# Binding a loop on a Rieske domain

A protein loop poses a mixed chemical problem. Its exposed backbone needs hydrogen-bond partners to replace water, while its nonpolar side chains need a complementary surface to rest against. Here a nanobody faces such a site on a Rieske domain-containing protein.

Target sequence: MSKLVKVVAHTKDLTPGKATAVEVEGHRIAVFNVDGTFYAIDDTCPHAGGPLSEGQVKDCKVTCPWHEADFDLKTGDVLSPPAFEGVKSYRVVIEGNDVKVELKSE

Starting nanobody: EVQLVESGGRLVRTGGSLRLSCAASGSTISSYNVGWFRQAPGKEREVVAFILVTKDGIWHADFVKGRFTISRDNAKNTVYLQMNSLKPEDTAVYYCAAVLGSGRGPYWGQGTQVTVSS

Structure prediction before any mutation:
């Protein structure tokens, strides 16, 4: 049950085609603006720890910059080797200029 | 809830072959990314090979490349590891694990012992 919502970016700063990583409530979260739609997933690639926020984005997929594992931005699912596991995805809520992610209550 | 049972581990001589099986129950194995892992005494568990649900999602670790082949038989709800040209350093407990999506798993089997004698 998710109860915690935190601002992770501002739309004026995270323009289309850009991504950023932020530490919030113990989570390192990558946030992507894909043609005006925002997606949020864990930043740490489960293969070797590469930063997904620095990866290339195509067709709503991100490619980890270290060893080229692909992940679905909508779900966090792993799409290609060498990663075996996916990453957590976060629901994004846009309120005005604020990009917020919904975190699960711990 | 998927349950995994490994089988096929035994003692073999160097150069021999084995096929390990990871039989799934409670769920359809083809919906999971499935991997084989191994752990030798005093060492950390390491990934050997895995098969993703996606097309072309088969991967083998460099130390087994050309010798081990992962495969899946959906009709038998089973994932296999064919192990050829076995070496003493392949001695370990072999585990299979399954992951459903980014938030579900890994679900582990209990392991099967492979011992390769000189």
């Amino acid at each position: 049950m998710s109860k915690l919502v935190k601002v992770v970016a501002h739309t004026k700063d995270l323009t289309p085609g850009k991504a950023t990583a932020v530490e919030v409530e113990g989570h390192r979260i990558a946030v992507f603006n894909v043609d005006g739609t925002f997606y949020a997933i864990d930043d740490t690639c489960p293969h070797a720890g590469g930063p997904l926020s620095e990866g290339q984005v195509k067709d709503c997929k991100v490619t980890c910059p270290w060893h080229e594992a692909d992940f679905d931005l909508k779900t966090g699912d792993v799409l290609s080797p060498p990663a075996f596991e996916g990453v957590k995805s976060y629901r994004v809520v846009i309120e005005g200029n604020d990009v917020k992610v919904e975190l699960k209550s711990e | 809830e998927v349950q995994l049972v490994e089988s096929g581990g035994r003692l073999v001589r160097t150069g021999g072959s084995l096929r390990l099986s990871c039989a799934a129950s409670g769920s359809t194995i083809s919906s999971y990314n499935v991997g084989w892992f191994r752990q030798a005494p005093g060492k950390e568990r390491e990934v050997v090979a895995f098969i993703l649900v996606t097309k072309d999602g088969i991967w083998h670790a460099d130390f087994v490349k050309g010798r081990f082949t992962i495969s899946r038989d959906n009709a038998k709800n089973t994932v296999y590891l064919q192990m050829n040209s076995l070496k003493p350093e392949d001695t370990a407990v072999y585990y299979c694990a399954a992951v459903l999506g980014s938030g579900r798993g890994p679900y582990w089997g209990q392991g099967t012992q492979v011992t390769v004698s000189s």

All structures are computed, so read every effect on binding as a prediction rather than a measurement. Numbering is sequential along each chain and follows no antibody scheme. Mutations are always in the binder, and residues numbered 75 to 87 always belong to the target. Each variant is made from, and compared with, the template, meaning the best design so far.

## CDR2 and the target's proline pair

The first variant combines Thr54Met and Asp56Phe, and predicted binding drops. Binder Thr54 touches target Leu79 and hydrogen-bonds to its backbone, while Asp56 grazes Pro81. The variant has no reliable bound pose. Losing the threonine hydroxyl may matter, but so may the added aromatic bulk.

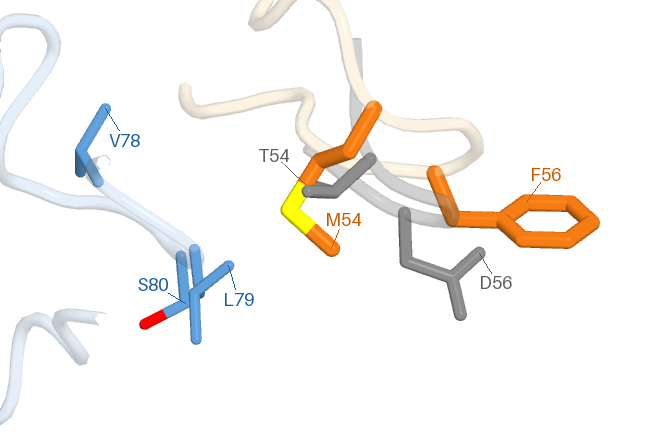
Thr54Met and Asp56Phe near target Val78, Leu79 and Ser80, with old side chains gray, new ones orange and target residues blue. Throughout, dashed lines are the polar contacts of just the one model drawn; the description keeps to bonds found in a majority of the models.

Relative to the template, Phe50Pro with Gly101Arg is predicted to disfavor complex formation. Binder Phe50 lies across Pro81, Pro82, Ala83 and Phe84, whereas Gly101 only brushes Asp77. No dependable pose emerges, perhaps because proline removes the aromatic face and disturbs the backbone, although arginine could contribute.

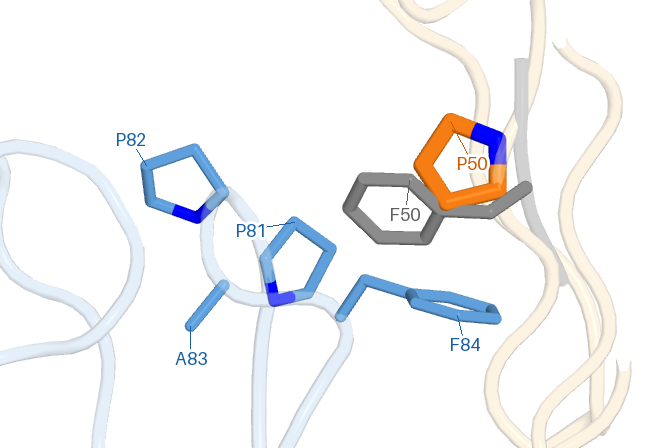
Phe50Pro overlaid on the template's pose, beside target Pro81 through Phe84.

Against the template, Gly57Gln likely wins on predicted binding by a wide margin. Glycine hardly reaches Pro81, but glutamine rests against it and hydrogen-bonds to the Leu79 backbone, while binder Thr54 gives up its own bond there. The longer side chain apparently supplies both packing and a polar partner. This variant becomes the template.

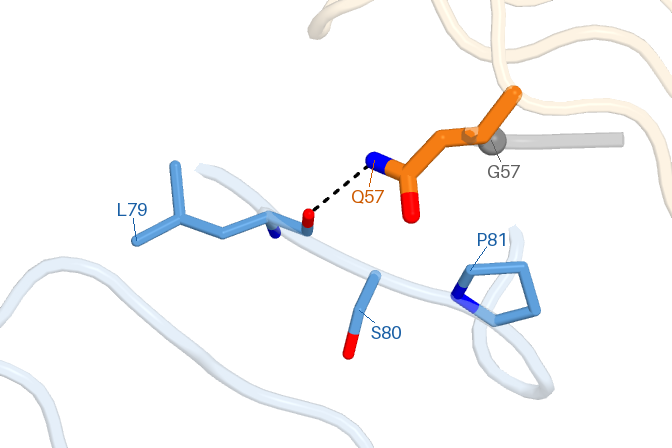
Gly57Gln beside target Leu79, Ser80 and Pro81.

With Ser31Asn and Phe50Leu, modeled binding drops. Binder position 31 makes no lasting contact in either form. Leu50 keeps Pro81, Pro82 and Phe84 but loses Ala83. Elsewhere, binder Leu52 leaves Val78, Thr54 leaves Leu79, and Ser102 loses its bond to the Thr75 backbone, suggesting a shift in the whole fit.

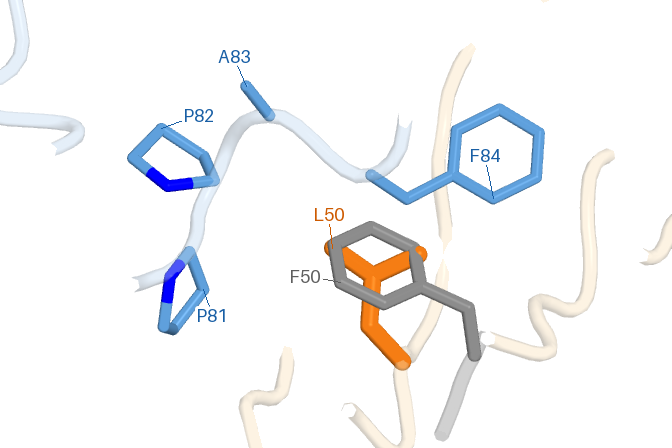
Phe50Leu against target Pro81 through Phe84.

## In and around the pocket for target Phe84

Tyr32Leu with Leu100Arg seems, in the model, to leave complex formation about unaffected. Neither position engages the target consistently before or after, which probably explains the tolerance for such different chemistry. The template stays unchanged.

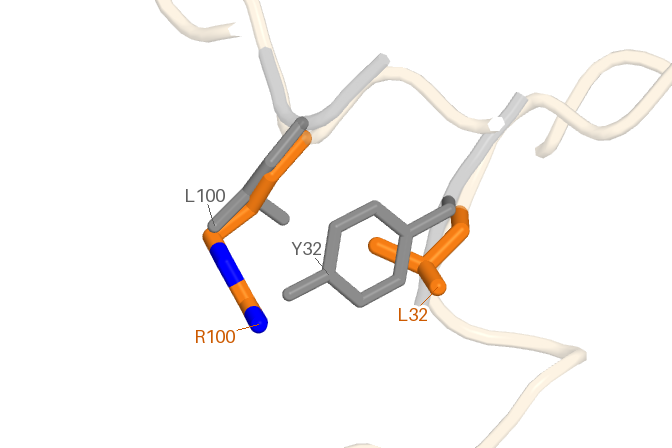
Tyr32Leu and Leu100Arg, with no target residue near enough to draw.

Gly35Ser with Leu52Val likely loses heavily on computed binding. Binder Gly35 sits at the edge of Phe84, and Leu52 contacts Val78, Ser80, Pro81 and Phe84. The variant cannot be placed with confidence. Valine may fall short, serine may crowd the target's ring, or both.

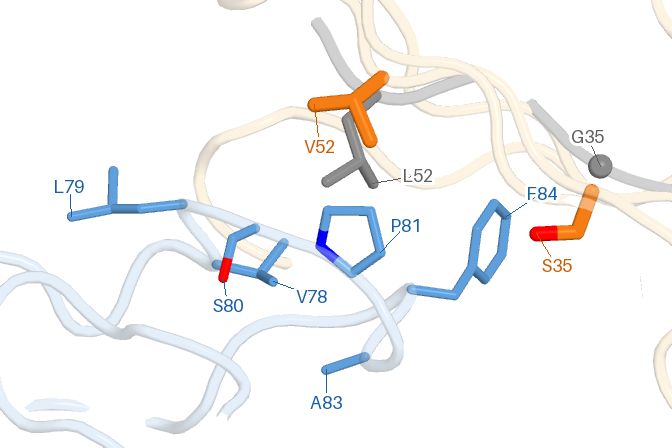
Leu52Val and Gly35Ser overlaid on the template's pose, near target Val78, Ser80, Pro81 and Phe84.

With Asn33Ile, predicted binding drops sharply. Binder Asn33 both touches Phe84 and hydrogen-bonds to its backbone. Isoleucine gives no trustworthy pose, plausibly because its branched, nonpolar side chain leaves that backbone without a partner.

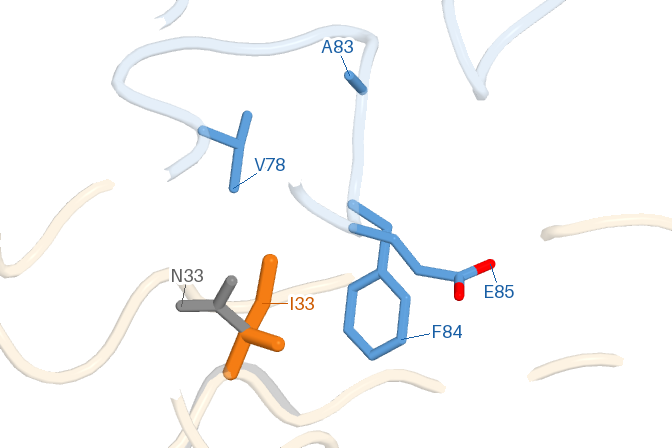
Asn33Ile overlaid on the template's pose, near target Val78, Ala83, Phe84 and Glu85.

Gly35Ser with Ala97Arg is predicted to strongly disfavor complex formation. Both original residues skim Phe84, as Ser35 still does. Arg97 forms a salt bridge with Glu85, but binder Asn33 and Val99 lose their hold on Phe84, including the hydrogen bond. A new charge pair apparently cannot repay the disruption around that ring.

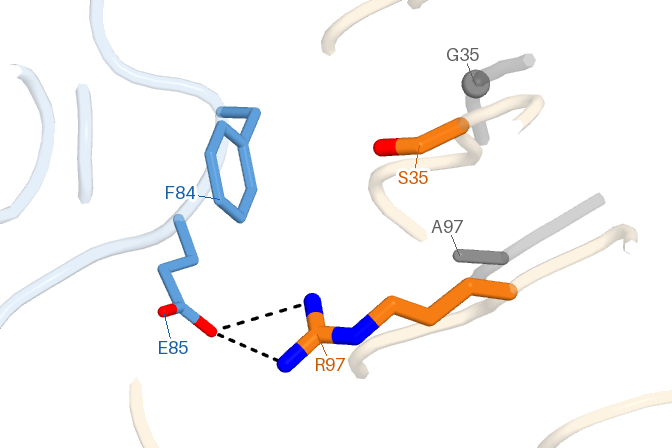
Ala97Arg and Gly35Ser beside target Phe84 and Glu85.

## CDR3 and the target backbone

Against the template, Gly101Pro with Gly103Arg likely wins on modeled binding. Gly101 only brushes Asp77 and Gly86, and Gly103 has no stable contact. Pro101 now rests on Asp77 and makes backbone-to-backbone hydrogen bonds with Val78 and Gly86, while the Arg103 backbone also bonds to Gly86.

Nearby, binder Gly105 gains a backbone bond to Glu85 and Pro106 meets Phe84, although Ser102 lets go of Thr75, Gly76 and Gly86. Replacing flexible glycines may settle CDR3 into a shape that suits the target's backbone. Both mutations join Gly57Gln in the template.

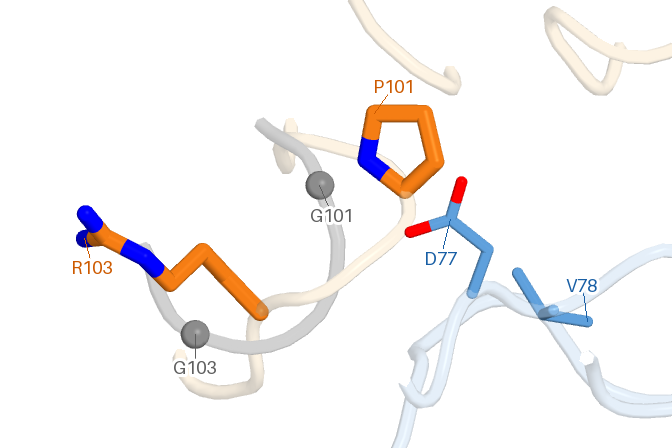
Gly101Pro and Gly103Arg with target Asp77 and Val78.

## The nonpolar face over target Pro81 to Phe84

With Trp59Leu and Pro106Asn, computed binding falls steeply. Binder Trp59 covers Pro81, and binder Pro106 lies against Phe84 and Glu85. No reliable pose remains. Each mutation removes a ring from the interface, so either could be responsible.

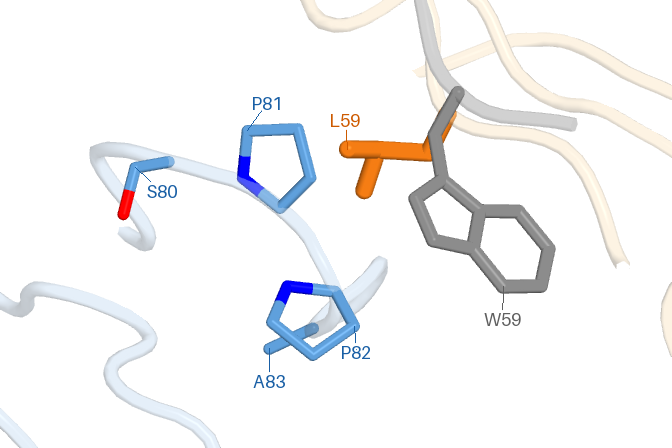
Trp59Leu overlaid on the template's pose, beside target Ser80 through Ala83.

Asn33Gly seems to strongly disfavor the modeled complex. Glycine has no side chain to reproduce asparagine's packing or hydrogen bond at Phe84, and the pose becomes uncertain. Since isoleucine also fares badly, excess bulk alone is unlikely to explain this position's sensitivity.

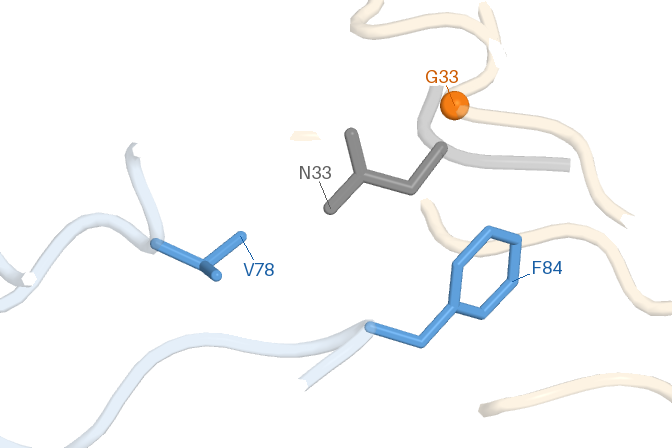
Asn33Gly near target Val78 and Phe84.

Phe50Val with Leu52Ile likely loses by a wide margin on predicted binding. Val50 retains only Phe84 from the stretch that phenylalanine covers. Ile52 keeps Pro81 and picks up Phe84 but loses Val78 and Ser80, and binder Ser102 stops resting on Asp77. Both replacements are hydrophobic, so reach and shape appear to matter too.

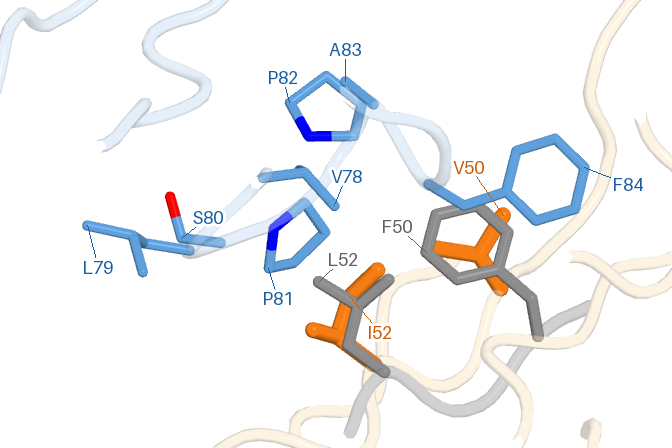
Leu52Ile and Phe50Val along target Val78 through Phe84.

With Leu52Tyr, modeled binding drops sharply. Leucine fits among Val78, Ser80 and Pro81, whereas tyrosine yields no convincing pose. Its large, rigid ring probably exceeds the available space.

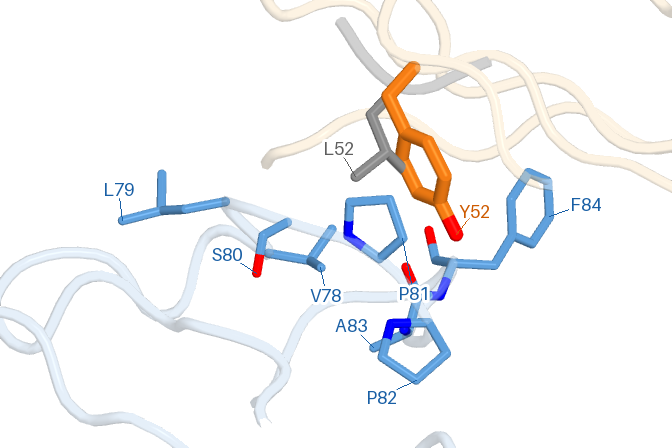
Leu52Tyr overlaid on the template's pose, along target Val78 through Phe84.

Relative to the template, Leu52Gln is expected to strongly disfavor complex formation. The same leucine contacts are at stake, and again no dependable pose results. Glutamine is closer to leucine in size, which suggests that a polar amide is poorly accommodated here.

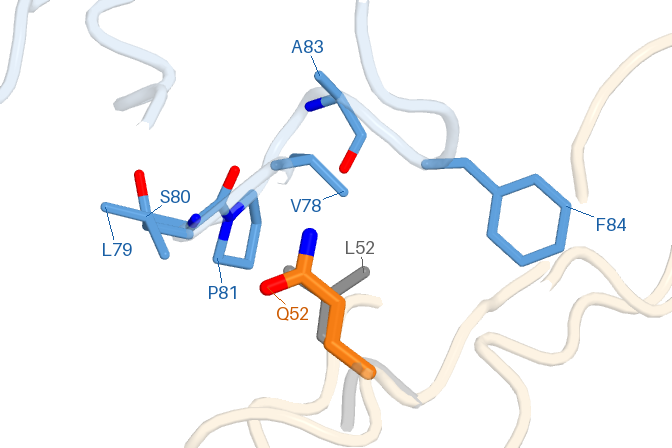
Leu52Gln overlaid on the template's pose, near target Val78, Ser80, Pro81 and Phe84.

Trp59Ser with Ser102Asp likely loses heavily on computed binding. In the template, Trp59 covers Pro81, while Ser102 touches Asp77 and bonds to it through its own backbone. The variant's placement is unresolved. Serine removes a broad aromatic surface, and the new aspartate may repel Asp77, but these effects cannot be separated.

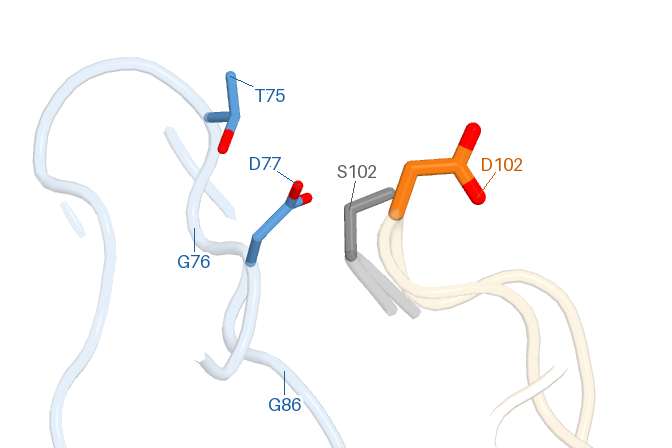
Ser102Asp overlaid on the template's pose, near target Thr75, Gly76, Asp77 and Gly86.

With Phe50Leu alone, predicted binding falls steeply. Leucine holds Pro82 and Phe84 but loses Pro81 and Ala83. Binder Leu52 also slips off Val78, and Pro101 off Asp77. This isolates position 50: a flat aromatic face seems to suit the target's proline rings better than an aliphatic side chain does.

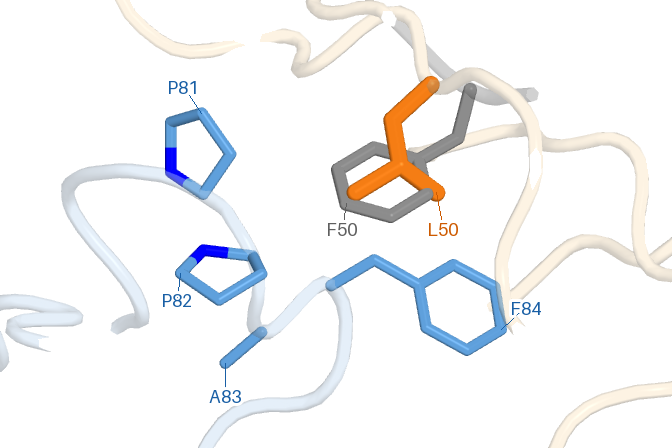
Phe50Leu beside target Pro81, Pro82, Ala83 and Phe84.

Asn33Met seems to strongly disfavor the computed complex. Methionine is flexible but lacks the amide that bonds to the Phe84 backbone, and it gives no credible pose. Isoleucine, glycine and methionine differ widely in shape, so the missing hydrogen bond is the simplest shared explanation.

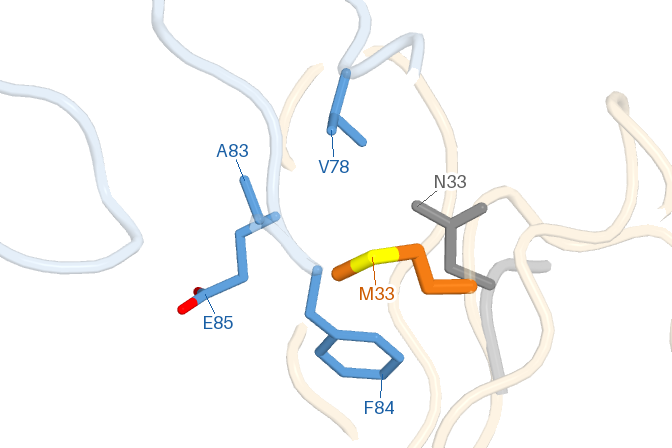
Asn33Met overlaid on the template's pose, near target Val78, Ala83, Phe84 and Glu85.

## The edges of the interface

Against the template, Val34Tyr with Thr54Val likely wins on predicted binding. Binder position 34 only grazes Phe84 before and after, and position 54 stays against Leu79, so the contacts do not explain the gain. Valine may suit a position whose hydroxyl no longer bonds to the target, or tyrosine may support the binder's own structure. Both mutations enter the template.

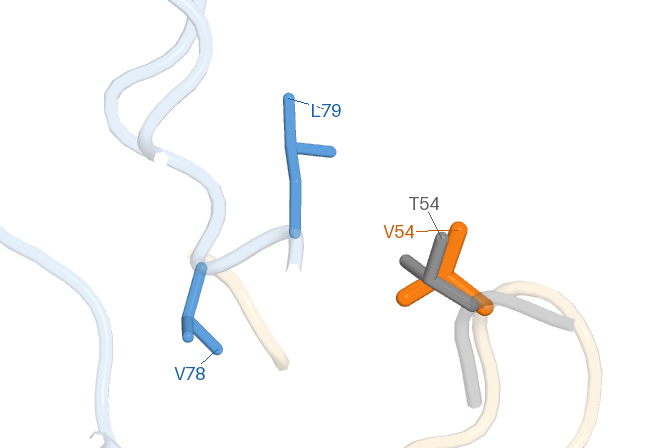
Thr54Val beside target Val78 and Leu79.

With Arg103Asn, modeled binding holds about steady. The backbone bond to Gly86 survives, as is reasonable for a contact that uses no side chain. Binder Arg104 loses its bond to the backbone of target Thr44 and its contact with Glu85, at no evident cost. The mutation is not carried forward.

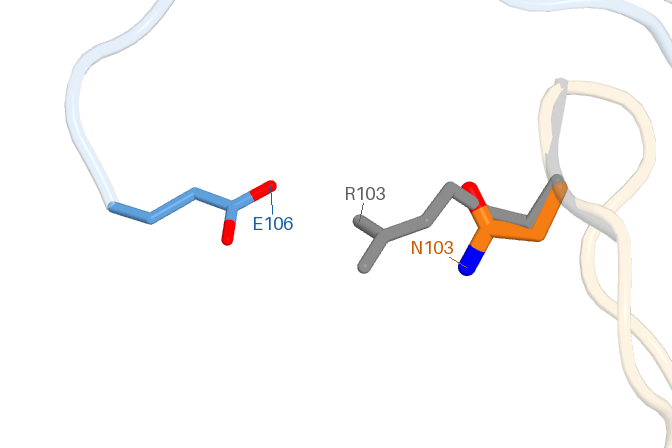
Arg103Asn with target Glu106.

## The whole interface

The best design carries Val34Tyr, Thr54Val, Gly57Gln, Gly101Pro and Gly103Arg. It is predicted to bind far better than the starting nanobody, and its interface is modeled with confidence.

Final sequence: EVQLVESGGRLVRTGGSLRLSCAASGSTISSYNYGWFRQAPGKEREVVAFILVVKDQIWHADFVKGRFTISRDNAKNTVYLQMNSLKPEDTAVYYCAAVLPSRRGPYWGQGTQVTVSS

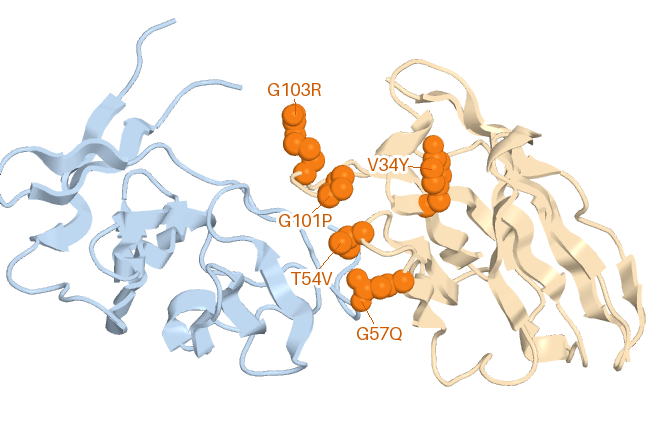
The final complex, with the target pale blue, the binder pale orange and side chains that differ from the start as orange spheres.

The predictions favor a closely fitted nonpolar surface over target Pro81 to Phe84. On the binder, that means aromatic Phe50 and the particular shape of Leu52, with Phe37, Ala97, Val99 and Pro106 surrounding Phe84. Trp59 also appears worth keeping over the prolines, although it is changed only alongside other mutations.

They also favor partners for the target's backbone: side-chain amides at binder positions 33 and 57, and a CDR3 that pairs backbone to backbone, as it does with Pro101 and either arginine or asparagine at 103. Tyr34 and Val54 are favored as a pair, while positions 32 and 100 appear tolerant.

The predictions argue against removing the Asn33 amide, shrinking Phe50, making Leu52 bulkier or polar, or gaining a salt bridge at the expense of the fit around target Phe84.